# A nanobody interface on the S4 domain-containing protein YaaA

The site on the S4 domain-containing protein YaaA poses a problem of mixed chemistry. Its strands and loops expose aliphatic side chains among acids, small polar groups and open backbone, so a binder has to cover nonpolar patches without leaving their polar neighbours unpaired. All structures and effects on binding described here were computed, and none was measured.

Target sequence: MIIIKYFTIVGDCITLGQFLKEESIVSSGGQAKFYLQDNPVTLNGALENRRGKKIRVGDHLLVDGQEYEFRRED

Starting nanobody: QVQLQESGGGLVQPGGSLRLSCAASGSFDLILDGGWYRQAPGKQREQVATIFLSGGPMYADSVKGRFTISRDNAKNTVYLQMNSLKPEDTAVYYCNANFLGPRRRLASSWGQGTQVTVSS

Folding the sequences together gives this model.
Amino acid sequence: MIIIKYFTIVGDCITLGQFLKEESIVSSGGQAKFYLQDNPVTLNGALENRRGKKIRVGDHLLVDGQEYEFRRED
Amino acid sequence: QVQLQESGGGLVQPGGSLRLSCAASGSFDLILDGGWYRQAPGKQREQVATIFLSGGPMYADSVKGRFTISRDNAKNTVYLQMNSLKPEDTAVYYCNANFLGPRRRLASSWGQGTQVTVSS
């Protein structure tokens, strides 16, 4: 069963690498680079492998078999 | 191991409509998201529409209000209803889908493309 998860962005955006660290998928930015080389992710349906890619409110990310929807902190 | 088959392309007059279908077959557990891209001669492939696992859609600005993406998970099929077609919509349309494969690995597949031509 696939569950859609929500992630709250503090500020304007979060980078893909920072998101991977915040979710404990990787432990460092260096690990994020290698993770993305070996593990495809999609941002809004398009493959993304750059850890510096900015993710914003309303974006959808597929990673580790999970869909994340990004939303604003209130 | 996952095959996407597009259908529904063709020649249509400006203002006309077409409905594209993208049927997935092969070894997979679930379509996670699916979408349509298009490529006109001499141009880069561009994202047209994507439908997410949630059922929510996303559209390129150039097609909002004219195109509708939908999915039928029971048939493993993604649809694109194209209304009010314009000559600038002329392109080869490609289906793309991302799947949950064995061991929960993300896999991506592309169809072969279907020609859409809008001309009087």
């Amino acid at each position: 069963m696939i569950i859609i998860k929500y992630f709250t962005i503090v500020g304007d955006c979060i980078t893909l690498g920072q998101f991977l660290k915040e979710e404990s998928i990787v432990s460092s930015g260096g690990q994020a680079k290698f993770y993305l080389q070996d593990n495809p992710v999609t941002l809004n349906g398009a493959l993304e492998n750059r850890r510096g890619k900015k993710i914003r409110v309303g974006d959808h990310l597929l990673v580790d078999g999970q869909e994340y929807e990004f939303r604003r902190e209130d | 191991q996952v095959q996407l088959q597009e259908s529904g392309g063709g020649l249509v007059q400006p203002g006309g409509s077409l409905r594209l279908s993208c049927a997935a077959s092969g070894s997979f557990d679930l379509i996670l998201d699916g979408g349509w891209y298009r490529q006109a001669p001499g141009k880069q492939r561009e994202q047209v529409a994507t439908i997410f696992l949630s059922g929510g859609p996303m559209y390129a600005d150039s097609v909002k209000g004219r195109f509708t993406i939908s999915r039928d998970n029971a048939k493993n099929t993604v649809y694109l209803q194209m209304n009010s077609l314009k000559p600038e919509d002329t392109a080869v349309y490609y289906c793309n889908a991302n799947f949950l494969g064995p061991r929960r690995r993300l896999a991506s597949s592309w169809g072969q493309g279907t020609q859409v031509t809008v001309s009087s």

Residues are numbered sequentially along each chain, not by an antibody scheme. Every swap was in the binder, and each variant was compared with the best design so far, called the reference.

In the starting model, CDR1 placed Leu32 against target Leu62 and hydrogen-bonded Asp33 to target Thr42. In CDR2, Phe52 lay on target Asn44 and His60, Met58 also met that Asn44, and Leu53 and Ser54 reached target Ile2, Ile4 and Glu67. Framework Gln47 and CDR3 Asn98 bonded to the target backbone at Asn44 and Gly45, respectively, while Leu106 rested on target Pro40 and Val41.

## The rim of the interface

Leu30Arg+Arg104Ser was far superior to the starting design by the score. Leu30 in CDR1 had only grazed target Ile2, and Arg104 in CDR3 had brushed the target loop from Asp64 to Gln66. Neither replacement made a lasting contact, so no new interaction explained the gain. Both swaps were carried forward in the new reference.

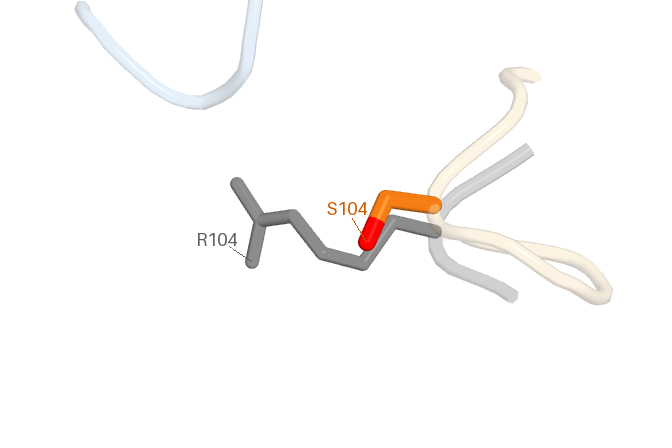
Arg104Ser, with the old binder laid onto the new pose and the old side chain in gray and the new in orange; target residues, blue in these close-ups, are too distant to appear here. Here and below, any dashes link polar atoms that lie close in one sampled model; the description keeps to bonds found in a majority of the models.

Gly56Ser+Met58Arg, both in CDR2, left predicted binding essentially unchanged. Ser56 came within light reach of target His60. Arg58 kept the methionine's contact with target Asn44 and added a salt bridge to target Asp59. An exposed ion pair may do little more than repay the water it displaces, which could explain the flat result. The reference stayed as it was.

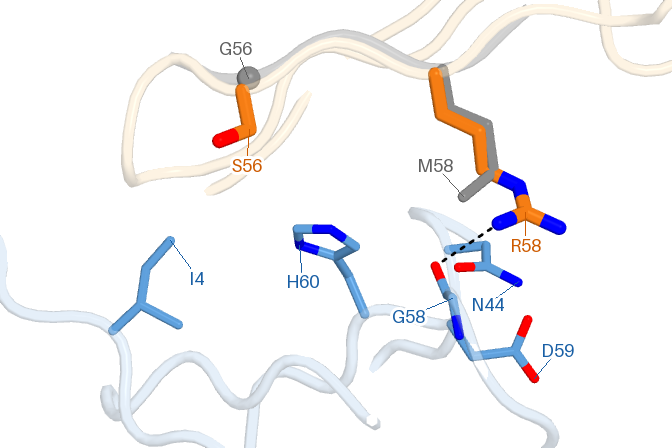
Met58Arg and Gly56Ser near target Ile4, Asn44, Asp59 and His60.

## The surface around target Thr42 and Leu62

Asp33Lys+Leu53Val+Met58Ser+Ser108Tyr came out far behind in the prediction, and no reliable complex was obtained. In the reference, Asp33 bonded to target Thr42, while Leu53, Met58 and Ser108 lay against target Ile2, Asn44 and Leu47, respectively. The swaps reversed a charge, shortened two nonpolar side chains and put a ring in place of a small hydroxyl group. Any of these could have upset the fit.

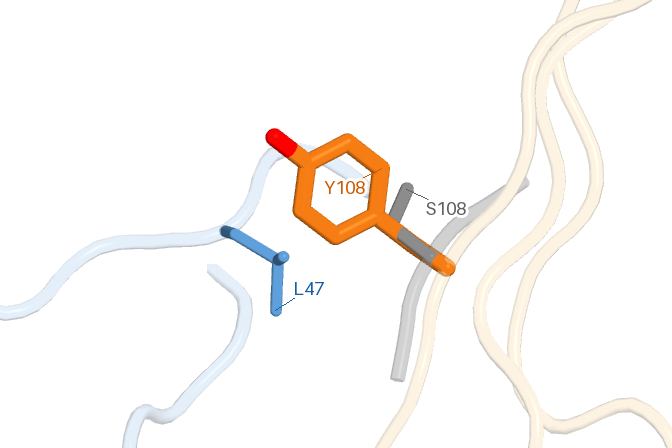
Ser108Tyr beside target Leu47, with the variant laid onto the earlier design's pose.

With Asp33Gly+Phe52Tyr+Leu53Glu+Asn98Ser, predicted binding was greatly reduced and the binder's placement became uncertain. Glycine had no side chain to offer target Thr42, and serine was probably too short to replace the bond from Asn98 to the backbone of target Gly45. Tyr52 added a hydroxyl to a ring that had fitted against target Asn44, His60 and Glu67. Glu53 put a charge where leucine had covered target Ile2. The separate costs remained unknown.

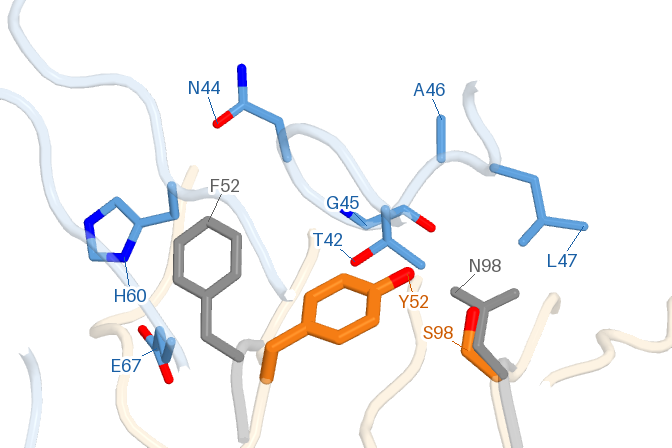
Phe52Tyr and Asn98Ser near target Thr42, Asn44, Gly45, His60 and Glu67, with the variant laid onto the earlier design's pose.

Leu32Val+Arg105Asn+Leu106Ile+Ser108Asp was expected to reduce affinity sharply. Val32 still met target Leu62, and Asp108 still met target Leu47, although a carboxylate is a poor partner for leucine. Ile106 traded the leucine's firm contact with target Leu47 for glancing ones spread over target Pro40, Thr42, Leu47 and Leu62. Asn105 lost a faint contact with target Asp38. Looser packing and the new charge were both plausible causes.

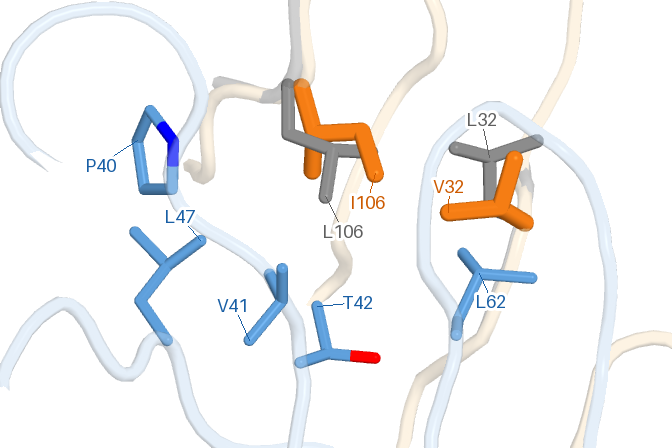
Leu106Ile and Leu32Val near target Pro40, Thr42, Leu47 and Leu62.

Ile31Phe+Gly56Ser+Met58Arg+Leu100Met improved predicted binding and became the reference. Arg58 again lay on target Asn44 and paired with target Asp59, and this time it also hydrogen-bonded to that asparagine. Ser56 skimmed target Ile4 and His60, Met100 just reached target Gly65, and Phe31 made no persistent contact. Because the two CDR2 swaps had been neutral by themselves, the gain appeared to need Phe31, Met100 or both, perhaps through an effect on loop shape.

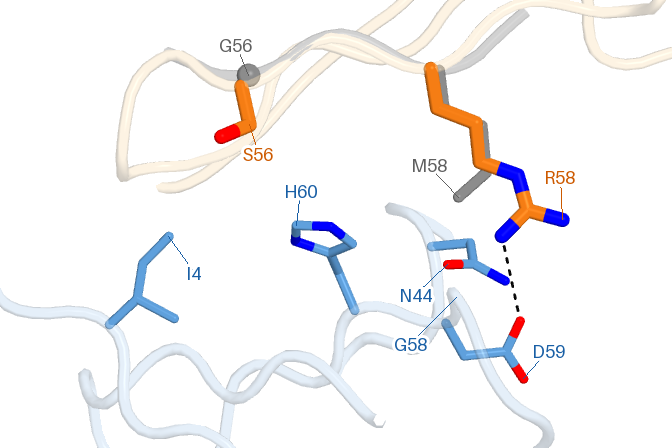
Met58Arg and Gly56Ser with target Ile4, Asn44, Asp59 and His60.

Leu32Asp+Thr50Asn+Phe52Ile+Ser108Thr proved far inferior by the score and gave no dependable pose. Asp32 put an acid where leucine had covered target Leu62, and Ile52 removed the flat ring that had spanned target Asn44, His60 and Glu67. These seemed the likeliest causes. However, the milder swaps at Thr50, which had grazed target Asn44 and Gly45, and at Ser108, beside target Leu47, could not be excluded.

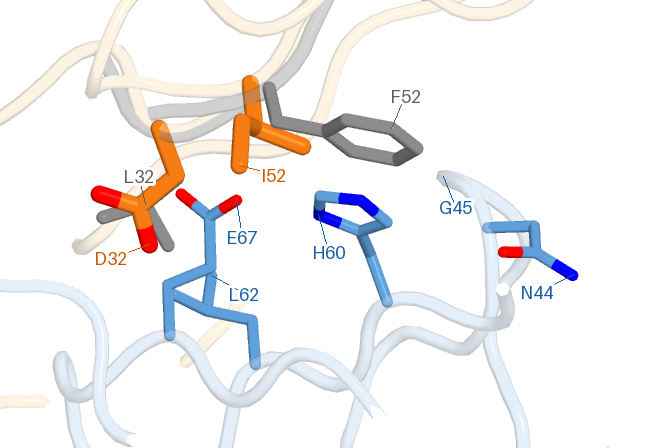
Phe52Ile and Leu32Asp near target Asn44, His60, Leu62 and Glu67, with the variant laid onto the earlier design's pose.

## CDR1 and CDR2 opposite the polar patch

Asp33Asn+Pro57Thr came out behind in the prediction. Asn33 preserved the hydrogen bond to target Thr42 but no longer packed against it. Position 57 stayed clear of the target with either residue, yet nearby Phe52 lost its contact with target Glu67, and Ser54 its contact with target Ile4. Removing the rigid proline may have loosened CDR2, although the two swaps were not separated.

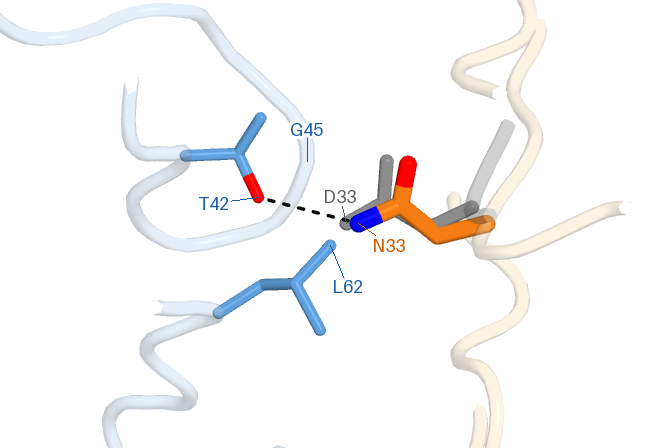
Asp33Asn with target Thr42, Gly45 and Leu62.

For Asp33Thr+Arg58Trp, predicted binding was much reduced, and the model did not settle on a complex. Threonine can form hydrogen bonds, but it branches close to the backbone and might not reach target Thr42 as aspartate had. Tryptophan could not reproduce the salt bridge from Arg58 to target Asp59, and its bulk may have crowded target Asn44.

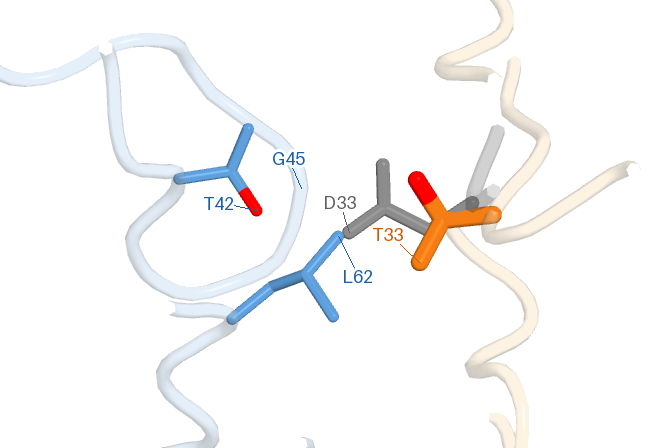
Asp33Thr near target Thr42, Gly45 and Leu62.

Arg30Asn+Asp33Glu+Phe52His+Asn98Glu was expected to reduce affinity by a wide margin, with no trustworthy pose. Glu33 kept the charge opposite target Thr42 but extended it by a methylene. Glu98 lacked the amide donor that had probably allowed asparagine to bond to the backbone of target Gly45. His52 offered target His60 a smaller, more polar ring, while Arg30 had merely brushed target Gly65. Two long acids near the same threonine may have been hard to accommodate.

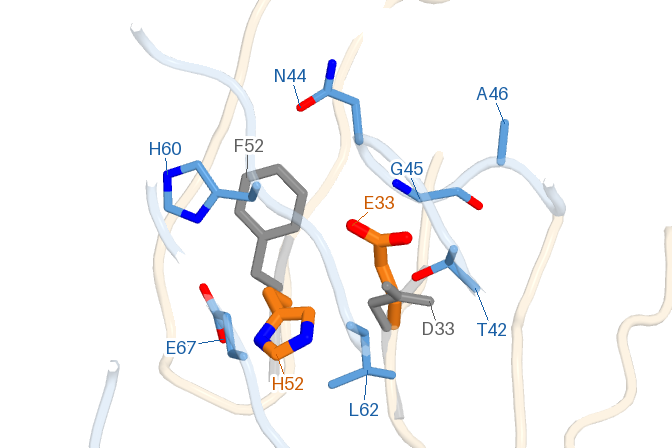
Phe52His and Asp33Glu near target Thr42, Asn44, His60 and Glu67, with the variant laid onto the earlier design's pose.

Asp33Asn+Arg58Met+Gly101Leu+Arg103Gly fell far behind in the prediction. Asn33 held the bond to target Thr42 and leaned on target Gly45, and Leu106 gained contact with the same threonine. Met58 stayed on target Asn44 but gave up the arginine's hydrogen bond and salt bridge. These changes hardly accounted for so large a loss, since methionine had earlier matched arginine here. Positions 101 and 103 made no sustained contact, but moving a glycine within CDR3 could have altered the loop's preferred shape.

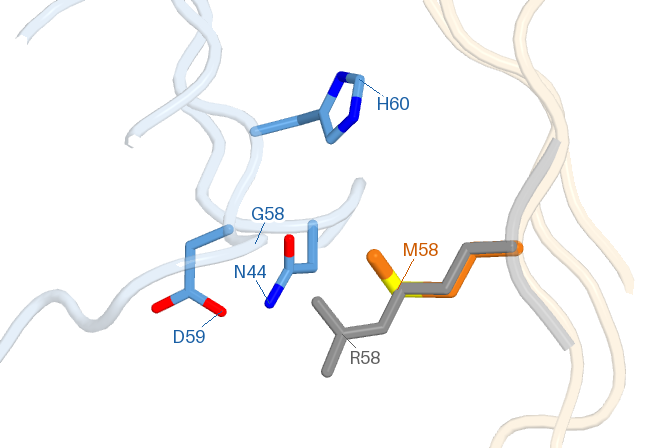
Arg58Met with target Asn44, Gly58, Asp59 and His60.

Arg30Asn+Asp33Leu was markedly inferior by the score, and its position on the target was unresolved. Leucine resembles aspartate in outline, but its side chain cannot hydrogen-bond to target Thr42. Arg30 had been only in marginal contact with target Gly65, which made position 33 the stronger suspect. Still, Arg30 had arrived as part of a large predicted gain, and its removal may also have mattered.

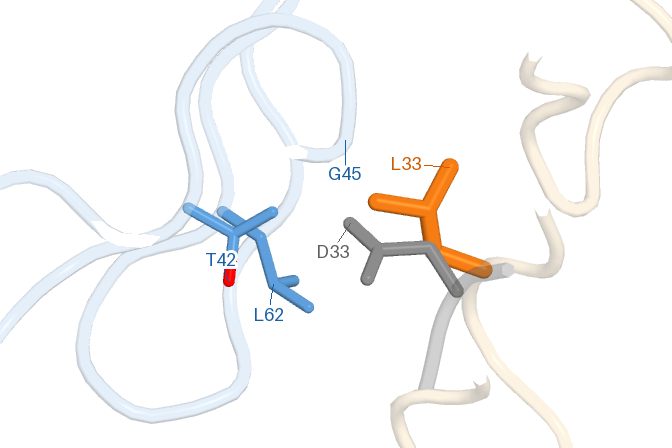
Asp33Leu near target Thr42, Gly45 and Leu62.

## The target strands and the CDR3 flank

Arg30Lys+Ser54His+Arg58Asn+Ser108Phe greatly reduced predicted binding and yielded no credible complex. Ser54 had nestled against target Ile4 and bonded to target Glu67 through both backbone and side chain, an arrangement that an imidazole might not fit. Asn58 lacked the charge to pair with target Asp59, and Phe108 added bulk beside target Leu47. Lys30, near target Gly65, was the most conservative swap, but none was tested alone.

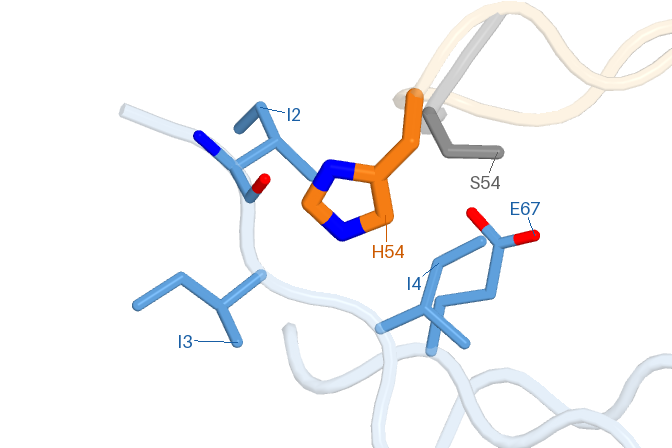
Ser54His near target Ile2, Ile4 and Glu67, with the variant laid onto the earlier design's pose.

Ser56Val+Arg58Met was about level with the reference by the score and was not adopted. Met58 again kept the contact with target Asn44 while losing the polar bonds to it and to target Asp59. Val56 packed on target His60, which serine had only skimmed, and Leu106 gained target Val41 and Thr42. The added packing may have offset the lost bonds, or those bonds may have been worth little.

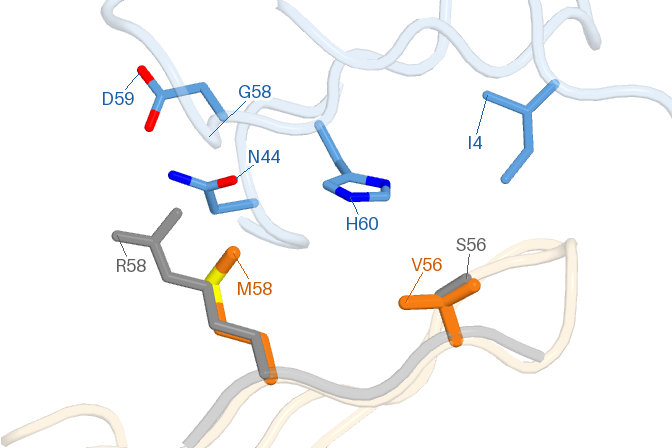
Arg58Met and Ser56Val with target Ile4, Asn44, Asp59 and His60.

Ser56Asn+Leu106Val also left predicted binding about the same, and the reference was retained. Asn56 made only light contact with target Ile4, His60 and Glu69. Val106 lay against target Leu47 as leucine had, suggesting that a smaller aliphatic group was sufficient there. Since valine and isoleucine both branch near the backbone, branching alone was unlikely to explain the earlier result with Ile106.

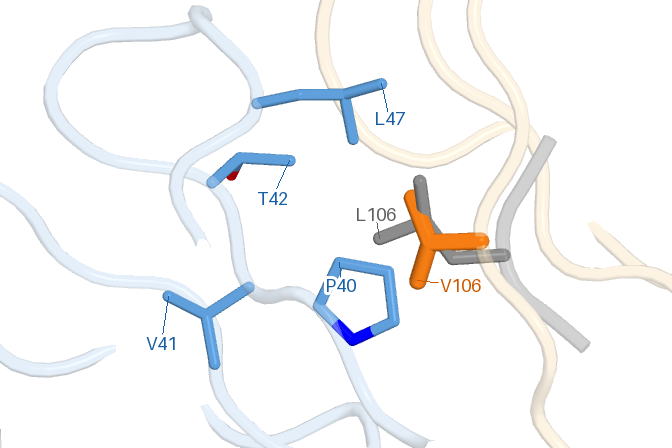
Leu106Val near target Pro40, Val41, Thr42 and Leu47.

Asp33Asn+Pro102Arg+Ser104Gly+Ala107Glu was expected to enhance affinity and became the reference. Asn33 kept the hydrogen bond to target Thr42, without the aspartate's packing. None of the three CDR3 positions held a steady contact before or after, but Leu106 gained contact with target Pro40. Replacing a proline and adding a glycine may have let the loop settle differently. Asn33 had also appeared in two inferior variants, so it could not be credited with the gain.

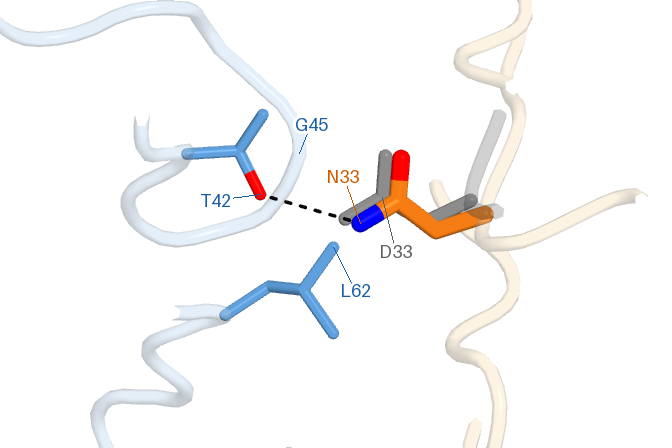
Asp33Asn with target Thr42, Gly45 and Leu62.

Leu53Trp+Leu106Asp came out far behind in the prediction, with no well-defined pose. The backbone of Leu53 had bonded to target Glu67, and a bulky indole could have pushed this part of CDR2 out of position. Asp106 put a charge where leucine had covered target Pro40 and Thr42. Either swap could have caused the loss.

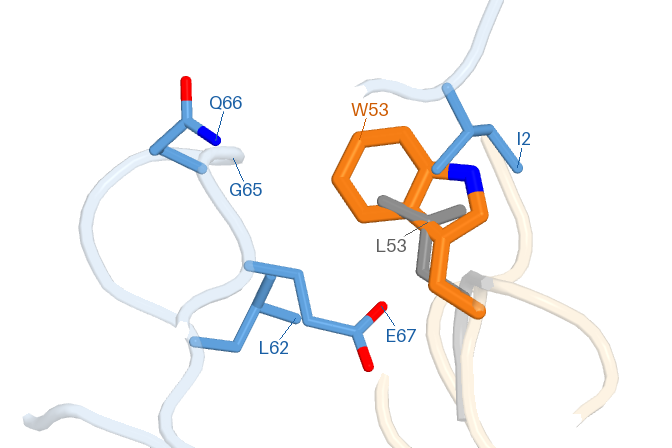
Leu53Trp near target Ile2, Leu62, Gly65 and Glu67.

## The whole interface

The best design overall was the reference established by Asp33Asn+Pro102Arg+Ser104Gly+Ala107Glu. It was far superior to the start by the score, and its interface was modelled with confidence. Its net changes were Leu30Arg+Ile31Phe+Asp33Asn+Gly56Ser+Met58Arg+Leu100Met+Pro102Arg+Arg104Gly+Ala107Glu.

Final nanobody: QVQLQESGGGLVQPGGSLRLSCAASGSFDRFLNGGWYRQAPGKQREQVATIFLSGSPRYADSVKGRFTISRDNAKNTVYLQMNSLKPEDTAVYYCNANFMGRRGRLESSWGQGTQVTVSS

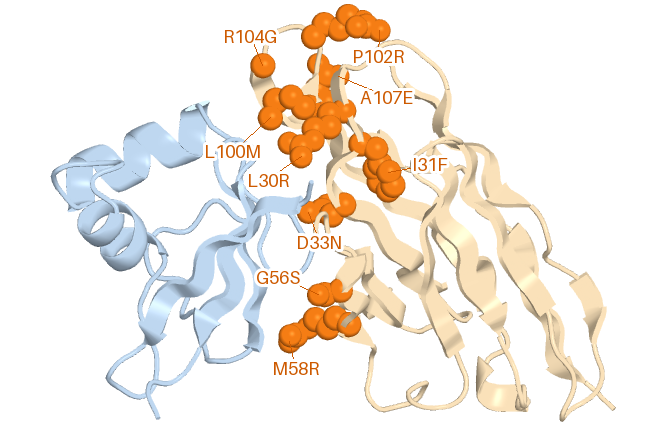
The final complex, with the target in pale blue, the binder in pale orange and side chains that differ from the start as orange spheres.

The predictions favored a short polar side chain, aspartate or asparagine, at binder position 33 to bond with target Thr42. Around it they favored nonpolar cover: Leu32 on target Leu62, Phe52 on target Asn44 and His60, and leucine or valine at 106 on the target patch from Pro40 to Leu47. The favored design also kept Leu53 and the small Ser54 bonded to target Glu67, and the small Ser108 against target Leu47. Its Gln47, Asn98 and Arg105 bonded to the target backbone at Asn44, Gly45 and Asp38, respectively. Position 58 suited a long, flexible arginine or methionine along target Asn44, and position 56 tolerated several small residues.

The predictions disfavored variants with other residues at 33, acids at the nonpolar contacts, replacements for Phe52 or Asn98, or added bulk at 53, 54 or 108. Because swaps always came in groups, these cautions remained inferences. The variants that came out ahead preserved the central contacts while changing loop residues that had little or no contact with the target.